Target, a thioredoxin-like fold domain-containing protein from Rhodobacterales: MTRHIFPALMLWAMTAVATPALADPRLVMVEQPGCVYCARWDAEIAPIYPKTAEGRFAPLLRADLRADPPDGIIYDRPVSFTPTFVLIDDGHELARIEGYPGDNFFWSLLEQMLRDHTGFEPAPS
Starting binder, a minibinder of 93 residues: DDDEFERMRELFEKVRRRLLRRFLAKLDEATEEDIEKLRSSFEDAAEYFAHLVFDGGDASPRRKKRYEKFAKLFLRKSDEFAKELRRLRAAAQ

Structure prediction before any mutation:
Amino acid sequence: MTRHIFPALMLWAMTAVATPALADPRLVMVEQPGCVYCARWDAEIAPIYPKTAEGRFAPLLRADLRADPPDGIIYDRPVSFTPTFVLIDDGHELARIEGYPGDNFFWSLLEQMLRDHTGFEPAPS
Amino acid sequence: DDDEFERMRELFEKVRRRLLRRFLAKLDEATEEDIEKLRSSFEDAAEYFAHLVFDGGDASPRRKKRYEKFAKLFLRKSDEFAKELRRLRAAAQ
Repeated sequence: MTRHIFPALMLWAMTAVATPALADPRLVMVEQPGCVYCARWDAEIAPIYPKTAEGRFAPLLRADLRADPPDGIIYDRPVSFTPTFVLIDDGHELARIEGYPGDNFFWSLLEQMLRDHTGFEPAPS
Repeated sequence: DDDEFERMRELFEKVRRRLLRRFLAKLDEATEEDIEKLRSSFEDAAEYFAHLVFDGGDASPRRKKRYEKFAKLFLRKSDEFAKELRRLRAAAQ
């Protein structure tokens, strides 16, 4: 007498959670309450930043001067004044722009930093 | 220090040339207010660097001296730029 027992295969769908690599470069704006030049950046740059090639390449992340860096982010050295813009890739600082010298110069500073430290390709001139 | 000053001078010239091209493209419509707005934006940058010299907190003396050089550069170049724009507008009538 042969008993045929077919074990039930428990097929459970493993949902492969593809964790896409986030846009690796981030621009961390270190700010604080009452910072006049932070307020100027917010008025002149912040509204258009996410619409630019630079802003899409390195999305903005805000940080407070008096707090620890955002989770998973390491500055190479302490931030000592605001605004400071820290270019982060894979959680580590690549470079920084100390201060805000106005909109006419900010974009050129940012573009140069991105070109020097990342694969950023600016639009043709 | 010398490298960073030269990088800033080159950045100023790059921005100046870009703004000059935009000004010339609309030269027929250019006003004194347009010229003063351009001059003022560079003056604002100079004032920010001067602010870092006096109120920069823990910045080292070397970094403060660098910011002082930047402030002086921006002030001088902004005045030269405004004079150039006025001359070009006057010539175009």

The binder covers a patch of the target built from helix, strand and loop. On the helices lie Tyr37, Arg40, Asn104, Phe105, Ser108, Leu109, Glu111, Gln112 and Asp116; a strand supplies Glu98; loops supply Ser80, Phe81, Thr82 and the run Gly99, Tyr100, Pro101 and Gly102. It is a mixed surface, with exposed aromatic rings beside acidic and polar groups. The binder meets it mainly with its first two helices, while its third helix and the loop before it add contacts at the edge. Every structure and every binding outcome described here is computed, not measured in a laboratory.

The starting design is the first running best. In helix 1 of the binder, phenylalanine 12 packs against the target's Phe105. The first edit is phenylalanine 12 to isoleucine, which swaps a flat aromatic ring for a smaller, branched, still greasy side chain. This mutant is expected to be a stronger binder than the start, and it becomes the running best. Yet isoleucine 12 makes no steady contact with the target, so the contacts do not explain the gain.

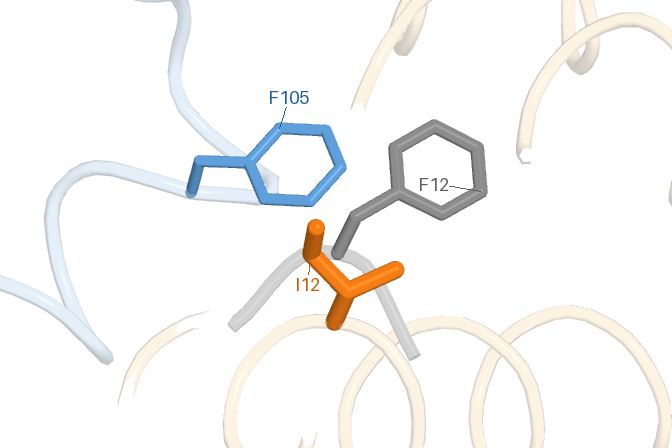
Phenylalanine 12 to isoleucine, with the old side chain in gray, the new one in orange and the target's Phe105 in blue. These views use one predicted model apiece and draw its polar contacts as dashes; the text counts only contacts that most of the models share.

Further along helix 1, the binder's leucine 19 packs on the target's Asn104. The edit is leucine 19 to glutamine, similar in length but polar. The mutant is expected to be a far weaker binder, and the running best stays. The model finds no placement it trusts for this mutant, so there are no new contacts to read. Losing a nonpolar side chain here is a likely cause.

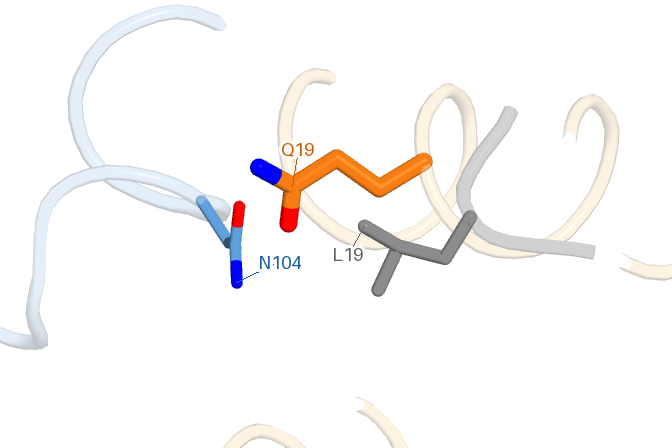
Leucine 19 to glutamine near the target's Asn104, with the mutant laid onto the earlier design's pose.

Next comes the loop between helices 2 and 3, where the binder's glycine 57 comes only marginally close to the target's Ser80. The edit is glycine 57 to asparagine, adding a polar side chain where there was none. Predicted binding is about the same, so the edit is not carried forward. Asparagine 57 touches Ser80 as lightly as glycine did. Elsewhere, the binder's arginine 66 gains a salt bridge with the target's Glu98, with no clear benefit.

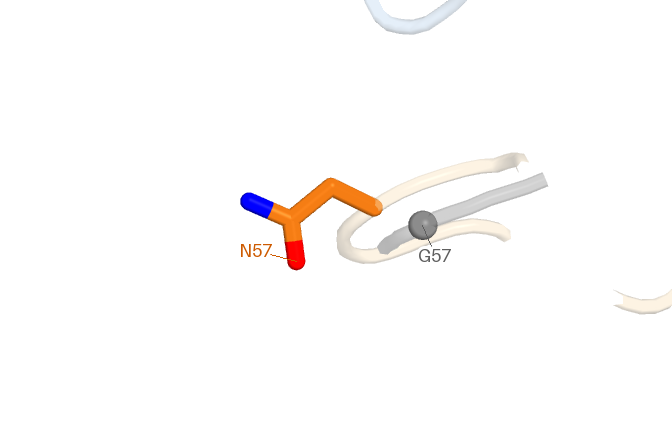
Glycine 57 to asparagine, with the old binder laid onto the new pose and no target residue close enough to be drawn.

Back in helix 1, the binder's arginine 18 hydrogen-bonds to the backbone of the target's Asn104. The edit is arginine 18 to glutamine, which removes the charge and shortens the side chain. The mutant is expected to bind about as well as the running best, which stays in place. Glutamine 18 has no steady target contact, while arginine 66 again pairs with Glu98. The lost hydrogen bond probably contributes little to the predicted strength.

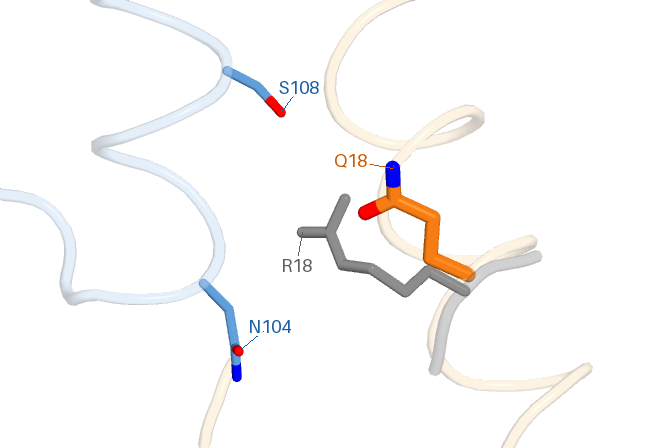
Arginine 18 to glutamine, with the target's Asn104 and Ser108.

Three edits now arrive together: tyrosine 48 to tryptophan and histidine 51 to arginine in helix 2, and glycine 56 to lysine in the loop after it. In the running best, tyrosine 48 packs on the target's Gly99, Tyr100 and Pro101 and hydrogen-bonds to the backbone of Glu98. Histidine 51 has no steady contact, and glycine 56 only grazes Ser80 and Phe81. The triple mutant is expected to be a stronger binder and becomes the running best. Tryptophan 48 keeps its predecessor's contacts and adds Leu109. Arginine 51 packs on Tyr37 and Phe81 and hydrogen-bonds to the backbone of Thr82; lysine 56 packs on Phe81 and forms a salt bridge with Glu98. A larger aromatic surface and a new charge pairing plausibly help, but the edits' separate shares are unknown.

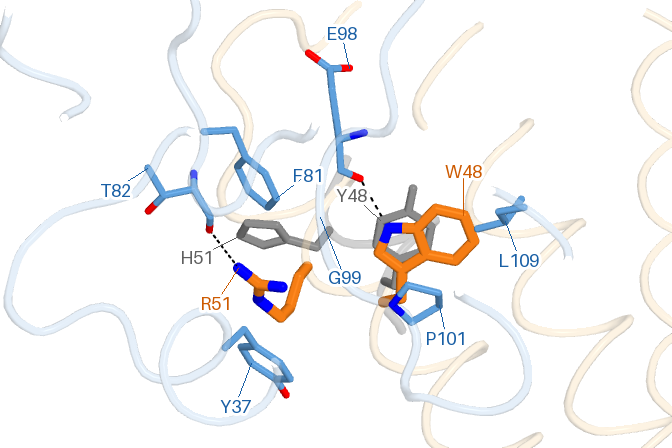
Tyrosine 48 to tryptophan and histidine 51 to arginine, among the target's Tyr37, Phe81, Thr82, Glu98, Gly99, Pro101 and Leu109.

In helix 1, the binder's lysine 14 forms a salt bridge with the target's Glu111 but also sits near the like charge of Arg115. The edit is lysine 14 to glutamine, which removes the positive charge. No real change in binding is predicted, and the running best stays. Glutamine 14 makes only slight contact with Ser108 and Glu111. Perhaps the lost attraction and the relieved repulsion roughly cancel.

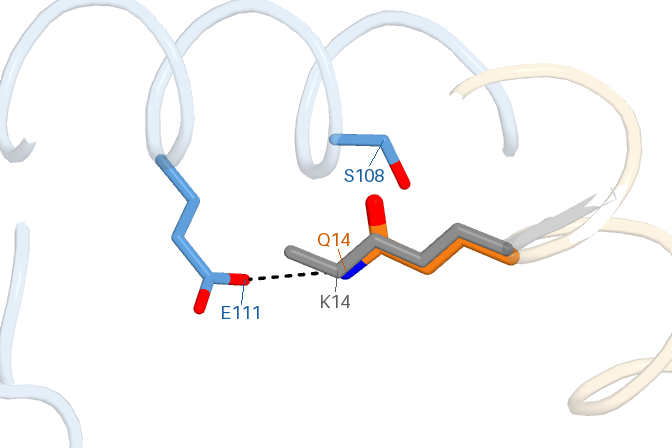
Lysine 14 to glutamine, with the target's Ser108 and Glu111.

The next mutant combines leucine 11 to valine and isoleucine 12 to phenylalanine in helix 1 with phenylalanine 42 to tryptophan in helix 2. Leucine 11 packs on the target's Phe105, Ser108 and Leu109; isoleucine 12 lightly brushes Phe105; phenylalanine 42 packs on Phe105. Together the edits are expected to make a far weaker binder, so none is kept. Valine 11 holds only Leu109, phenylalanine 12 finds no steady contact, and tryptophan 42 still packs on Phe105. Valine's smaller size may account for the lost contacts at position 11, though the drop in binding cannot be assigned to one edit.

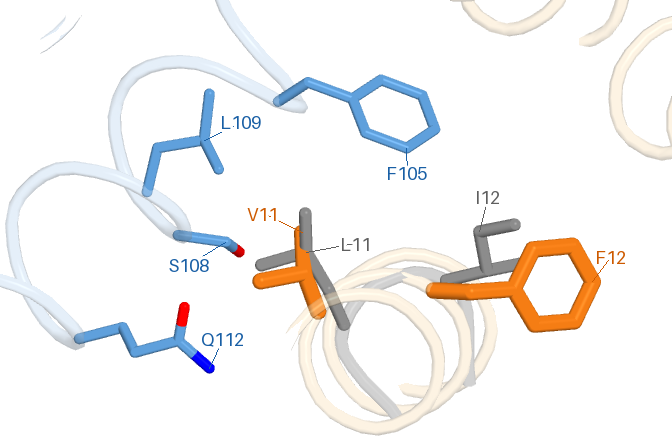
Leucine 11 to valine and isoleucine 12 to phenylalanine, near the target's Phe105, Ser108, Leu109 and Gln112.

Helix 1 takes three edits at once: arginine 7 to glutamine, leucine 11 to isoleucine and leucine 19 to lysine. Arginine 7 pairs with the target's Asp116, leucine 11 packs on Phe105, Ser108 and Leu109, and leucine 19 packs on Asn104. This mutant is expected to be a weaker binder, and the running best is unchanged. The whole pose shifts: glutamine 7 makes only weak contacts, isoleucine 11 keeps just Phe105, and lysine 19 has no steady partner. The binder's valine 15 also loses its packing on Asn104 and Phe105. Reduced nonpolar contact is a reasonable suspect, but the edits cannot be separated.

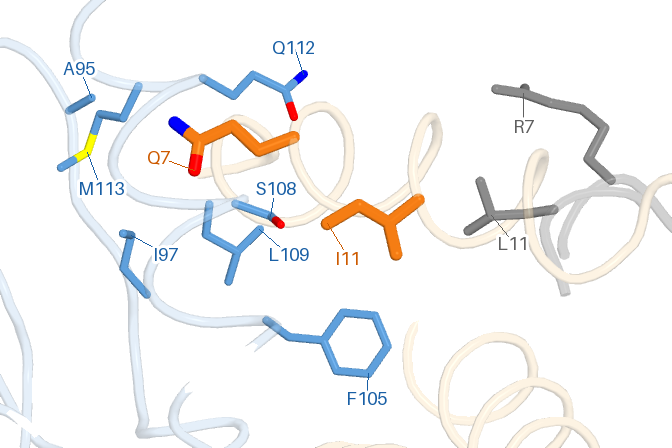
Arginine 7 to glutamine and leucine 11 to isoleucine, with the old binder laid onto the new pose near the target's Phe105, Ser108, Leu109 and Gln112.

Arginine 7 is then edited alone, to lysine, keeping the positive charge that faces the target's Asp116. Predicted binding hardly differs, and arginine stays in the running best. Lysine 7 does not form the salt bridge in the model and only skims Gln112. This contact with Asp116 therefore seems to add little.

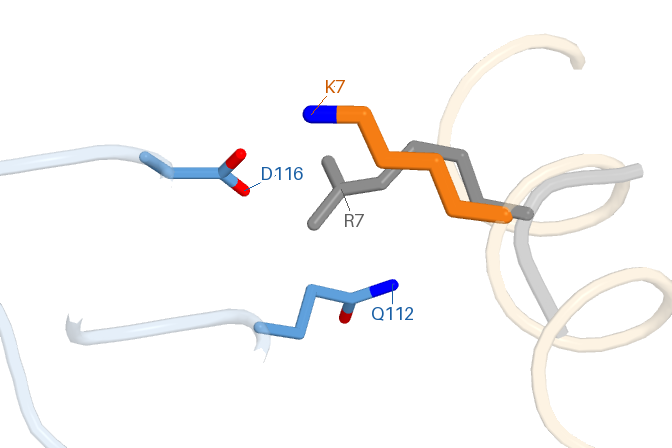
Arginine 7 to lysine, with the target's Gln112 and Asp116.

In helix 2, the binder's arginine 51 packs on the target's Tyr37 and Phe81 and hydrogen-bonds to the backbone of Thr82. The edit is arginine 51 to tyrosine, trading a long charged chain for an aromatic ring. The mutant is expected to be a weaker binder and is not carried forward. Tyrosine 51 makes no steady contact, and although tryptophan 48 now packs on Tyr37, it gives up Pro101. The ring does not appear to replace what the long, charged arginine provides.

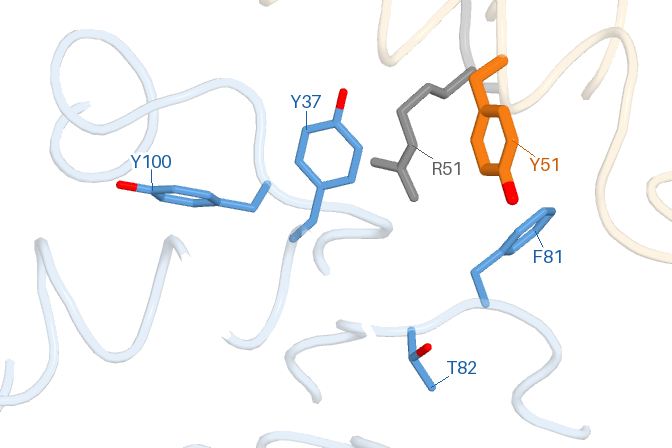
Arginine 51 to tyrosine, with the target's Tyr37, Phe81, Thr82 and Tyr100.

Arginine 18, in helix 1, is modelled in the running best with a hydrogen bond to the target's Ser108. The edit is arginine 18 to glutamate, a full reversal of charge. Even so, the mutant is expected to bind about equally well, and the running best remains. Glutamate 18 has no steady contact, and neighboring leucine 19 loses its packing on Asn104. As with glutamine here, the charge at this position seems to matter little.

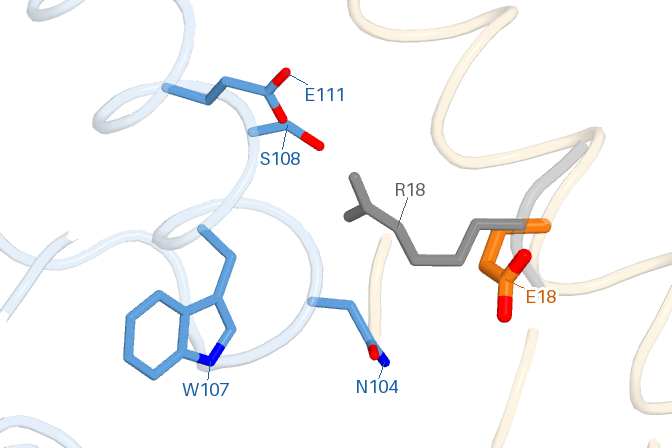
Arginine 18 to glutamate, with the target's Asn104, Trp107, Ser108 and Glu111.

Tryptophan 48, in helix 2, packs on the target's Gly99, Tyr100, Pro101 and Leu109 and hydrogen-bonds to the backbone of Glu98. The edit is tryptophan 48 to arginine, from a broad aromatic to a long charged chain. A far weaker binder is expected, and tryptophan stays. The model gives no trustworthy pose for the mutant. The likely reason is the loss of aromatic surface against this largely nonpolar group of neighbors.

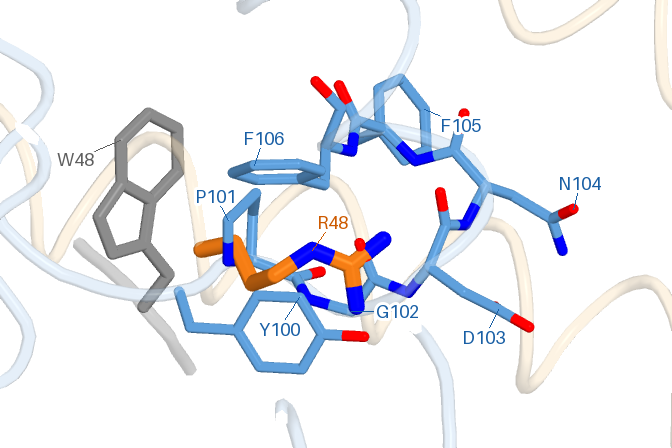
Tryptophan 48 to arginine, with the mutant laid onto the earlier design's pose near the target's Tyr100, Pro101, Asn104 and Phe105.

Another triple mutant joins leucine 11 to isoleucine in helix 1 with serine 41 to glutamine and arginine 51 to isoleucine in helix 2. Leucine 11 packs on the target's Phe105, Ser108 and Leu109, serine 41 both hydrogen-bonds to and packs on Asn104, and arginine 51 holds Tyr37, Phe81 and the backbone of Thr82. The combination is expected to be a weaker binder, so the running best stands. Isoleucine 11 trades Phe105 for Gln112, glutamine 41 keeps its hydrogen bond, and isoleucine 51 is left with a faint touch on Tyr37. Isoleucine's lack of charge and shorter reach may hurt at position 51, but the edits are not isolated.

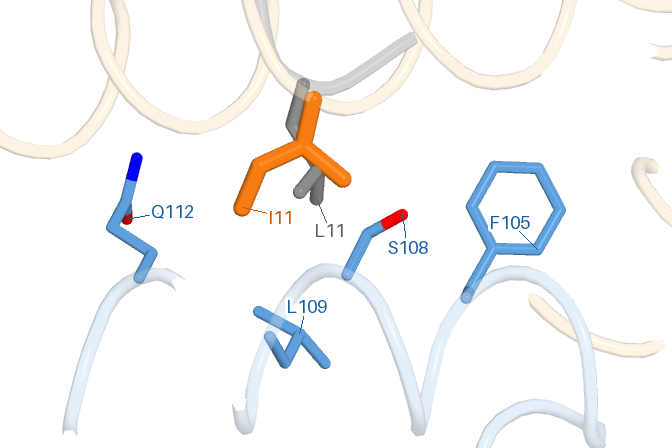
Leucine 11 to isoleucine, with the target's Phe105, Ser108, Leu109 and Gln112.

The next set is arginine 18 to alanine in helix 1, with aspartate 44 to tryptophan and arginine 51 to glutamate in helix 2. Arginine 18 hydrogen-bonds to the target's Ser108, aspartate 44 forms a salt bridge with Arg40, and arginine 51 packs on Tyr37 and Phe81 while hydrogen-bonding to the backbone of Thr82. The mutant is expected to be a far weaker binder; nothing is carried forward. With no reliable pose, its contacts cannot be compared. Losing the charge opposite Arg40 and reversing the one at position 51 may both contribute.

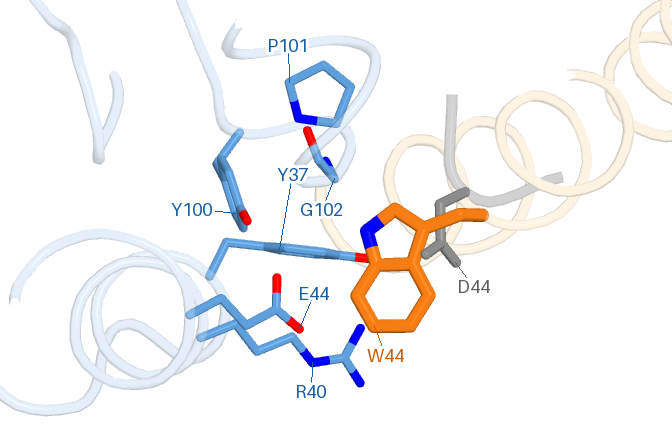
Aspartate 44 to tryptophan, with the target's Tyr37, Arg40, Tyr100, Pro101 and Gly102.

In the loop before helix 3, the binder's alanine 59 has no steady target contact. The edit is alanine 59 to leucine, a larger nonpolar side chain. The mutant is expected to be a stronger binder and becomes the running best. Leucine 59 does not touch the target steadily either. Elsewhere, arginine 7 now packs on Gln112 and lysine 56 hydrogen-bonds to Ser80, but these changes do not clearly explain the improvement.

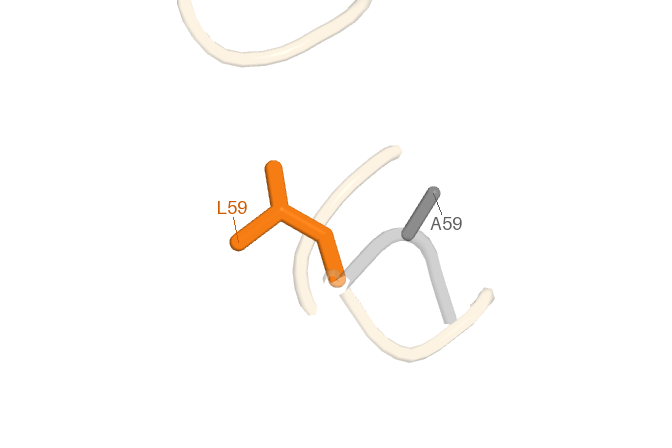
Alanine 59 to leucine, with no target residue close enough to be drawn.

Leucine 52, in helix 2, packs on the target's Phe81 and Glu98. The edit is leucine 52 to asparagine, a polar side chain of similar size. The mutant is expected to be a far weaker binder, and leucine is retained. Asparagine 52 still packs on Phe81 but not on Glu98; tryptophan 48 also loses Leu109, and lysine 56 loses its hydrogen bond to Ser80. A polar group is probably a poorer match for Phe81's ring.

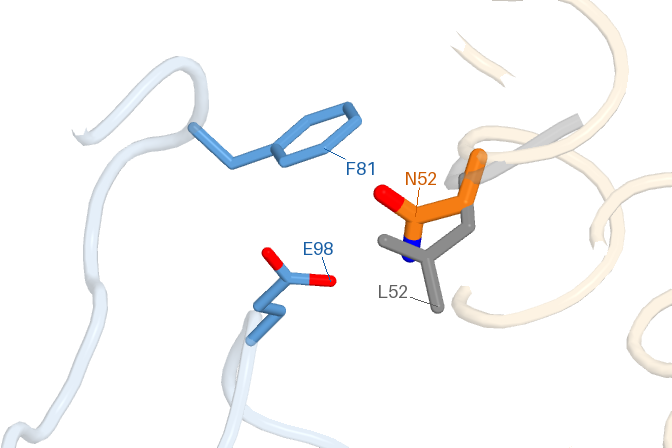
Leucine 52 to asparagine, with the target's Phe81 and Glu98.

Near the end of helix 2, the binder's aspartate 55 lightly meets the target's Phe81. The edit is aspartate 55 to glutamate, which keeps the negative charge and lengthens the chain. Predicted strength is essentially unchanged, and the running best stays. Glutamate 55 has the same light contact, while arginine 7 loses its packing on Gln112. So conservative a change, at a position with so little contact, plausibly has little effect.

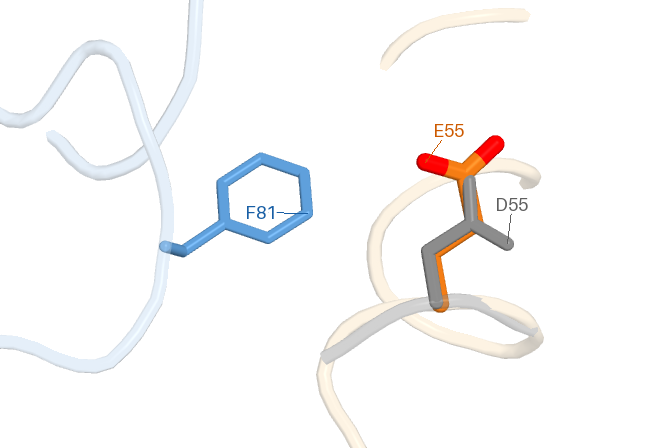
Aspartate 55 to glutamate, with the target's Phe81.

Now arginine 18 to valine and leucine 19 to serine in helix 1 come with arginine 51 to methionine in helix 2. Arginine 18 hydrogen-bonds to the target's Ser108 and to the backbone of Asn104, leucine 19 packs on Asn104, and arginine 51 packs on Tyr37 and Phe81. Together they are expected to give a far weaker binder, and the running best is kept. The model offers no dependable pose. The small, polar serine at position 19 is one plausible cause among three.

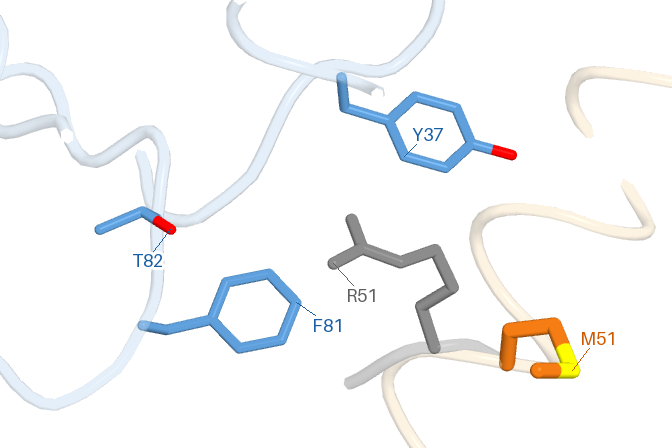
Arginine 51 to methionine, with the mutant laid onto the earlier design's pose near the target's Tyr37, Phe81 and Thr82.

The next mutant carries leucine 11 to methionine in helix 1, glutamate 47 to aspartate in helix 2 and aspartate 58 to tyrosine in the following loop. Leucine 11 packs on the target's Phe105, Ser108 and Leu109, glutamate 47 just reaches Tyr37, and aspartate 58 hydrogen-bonds to Ser80. The mutant is expected to be a weaker binder, so the running best holds. Methionine 11 keeps all three contacts, whereas aspartate 47 and tyrosine 58 have none that are steady. Lysine 56 also loses its hydrogen bond to Ser80 and its packing on Phe81. Those losses around the loop may matter, though the edits are not separated.

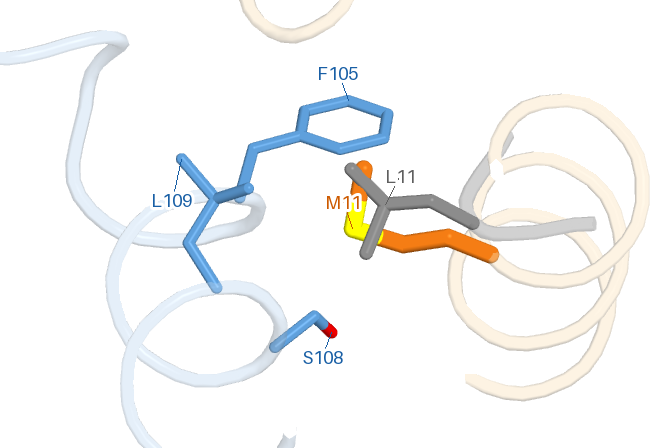
Leucine 11 to methionine, with the target's Phe105, Ser108 and Leu109.

The overall best is therefore the mutant that gained leucine 59. It carries isoleucine 12, tryptophan 48, arginine 51, lysine 56 and leucine 59, and is expected to be a far stronger binder than the starting design.

Final binder: DDDEFERMRELIEKVRRRLLRRFLAKLDEATEEDIEKLRSSFEDAAEWFARLVFDKGDLSPRRKKRYEKFAKLFLRKSDEFAKELRRLRAAAQ

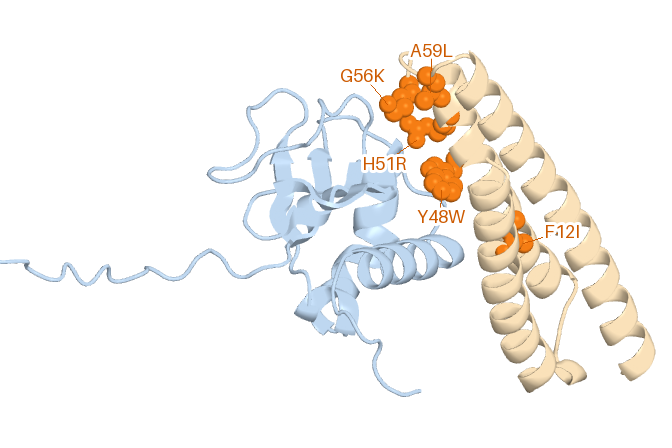
The whole final complex, with the target in pale blue, the binder in pale orange and the side chains that differ from the start as orange spheres.

For this target, the predictions favor a nonpolar core on the binder's first two helices. Position 48 wants a large aromatic, with tryptophan against Gly99, Tyr100, Pro101 and Leu109; arginine there is predicted to be very costly. Position 52 wants a greasy side chain against Phe81, and position 19 wants leucine beside Asn104, since a polar replacement at either is strongly disfavored. Leucine also looks like the safe choice at position 11, facing Phe105, Ser108 and Leu109, although its replacements were only ever tried alongside other edits.

Around this core, charge seems to help in places. Arginine suits position 51, near Tyr37 and Phe81: tyrosine alone is predicted to weaken binding, and isoleucine, glutamate and methionine appear only in weaker combinations. Lysine 56 faces Glu98 and aspartate 44 faces Arg40, both sensible pairings whose individual value remains untested. Not every polar contact counts equally, however. Lysine at position 7, glutamine at 14, and glutamine or glutamate at 18 all leave predicted binding about the same.

Finally, isoleucine 12 and leucine 59 are favored without any steady contact with the target, so contacts alone are an incomplete guide. The predictions advise against putting polar or charged groups in the nonpolar core, and against giving up arginine 51.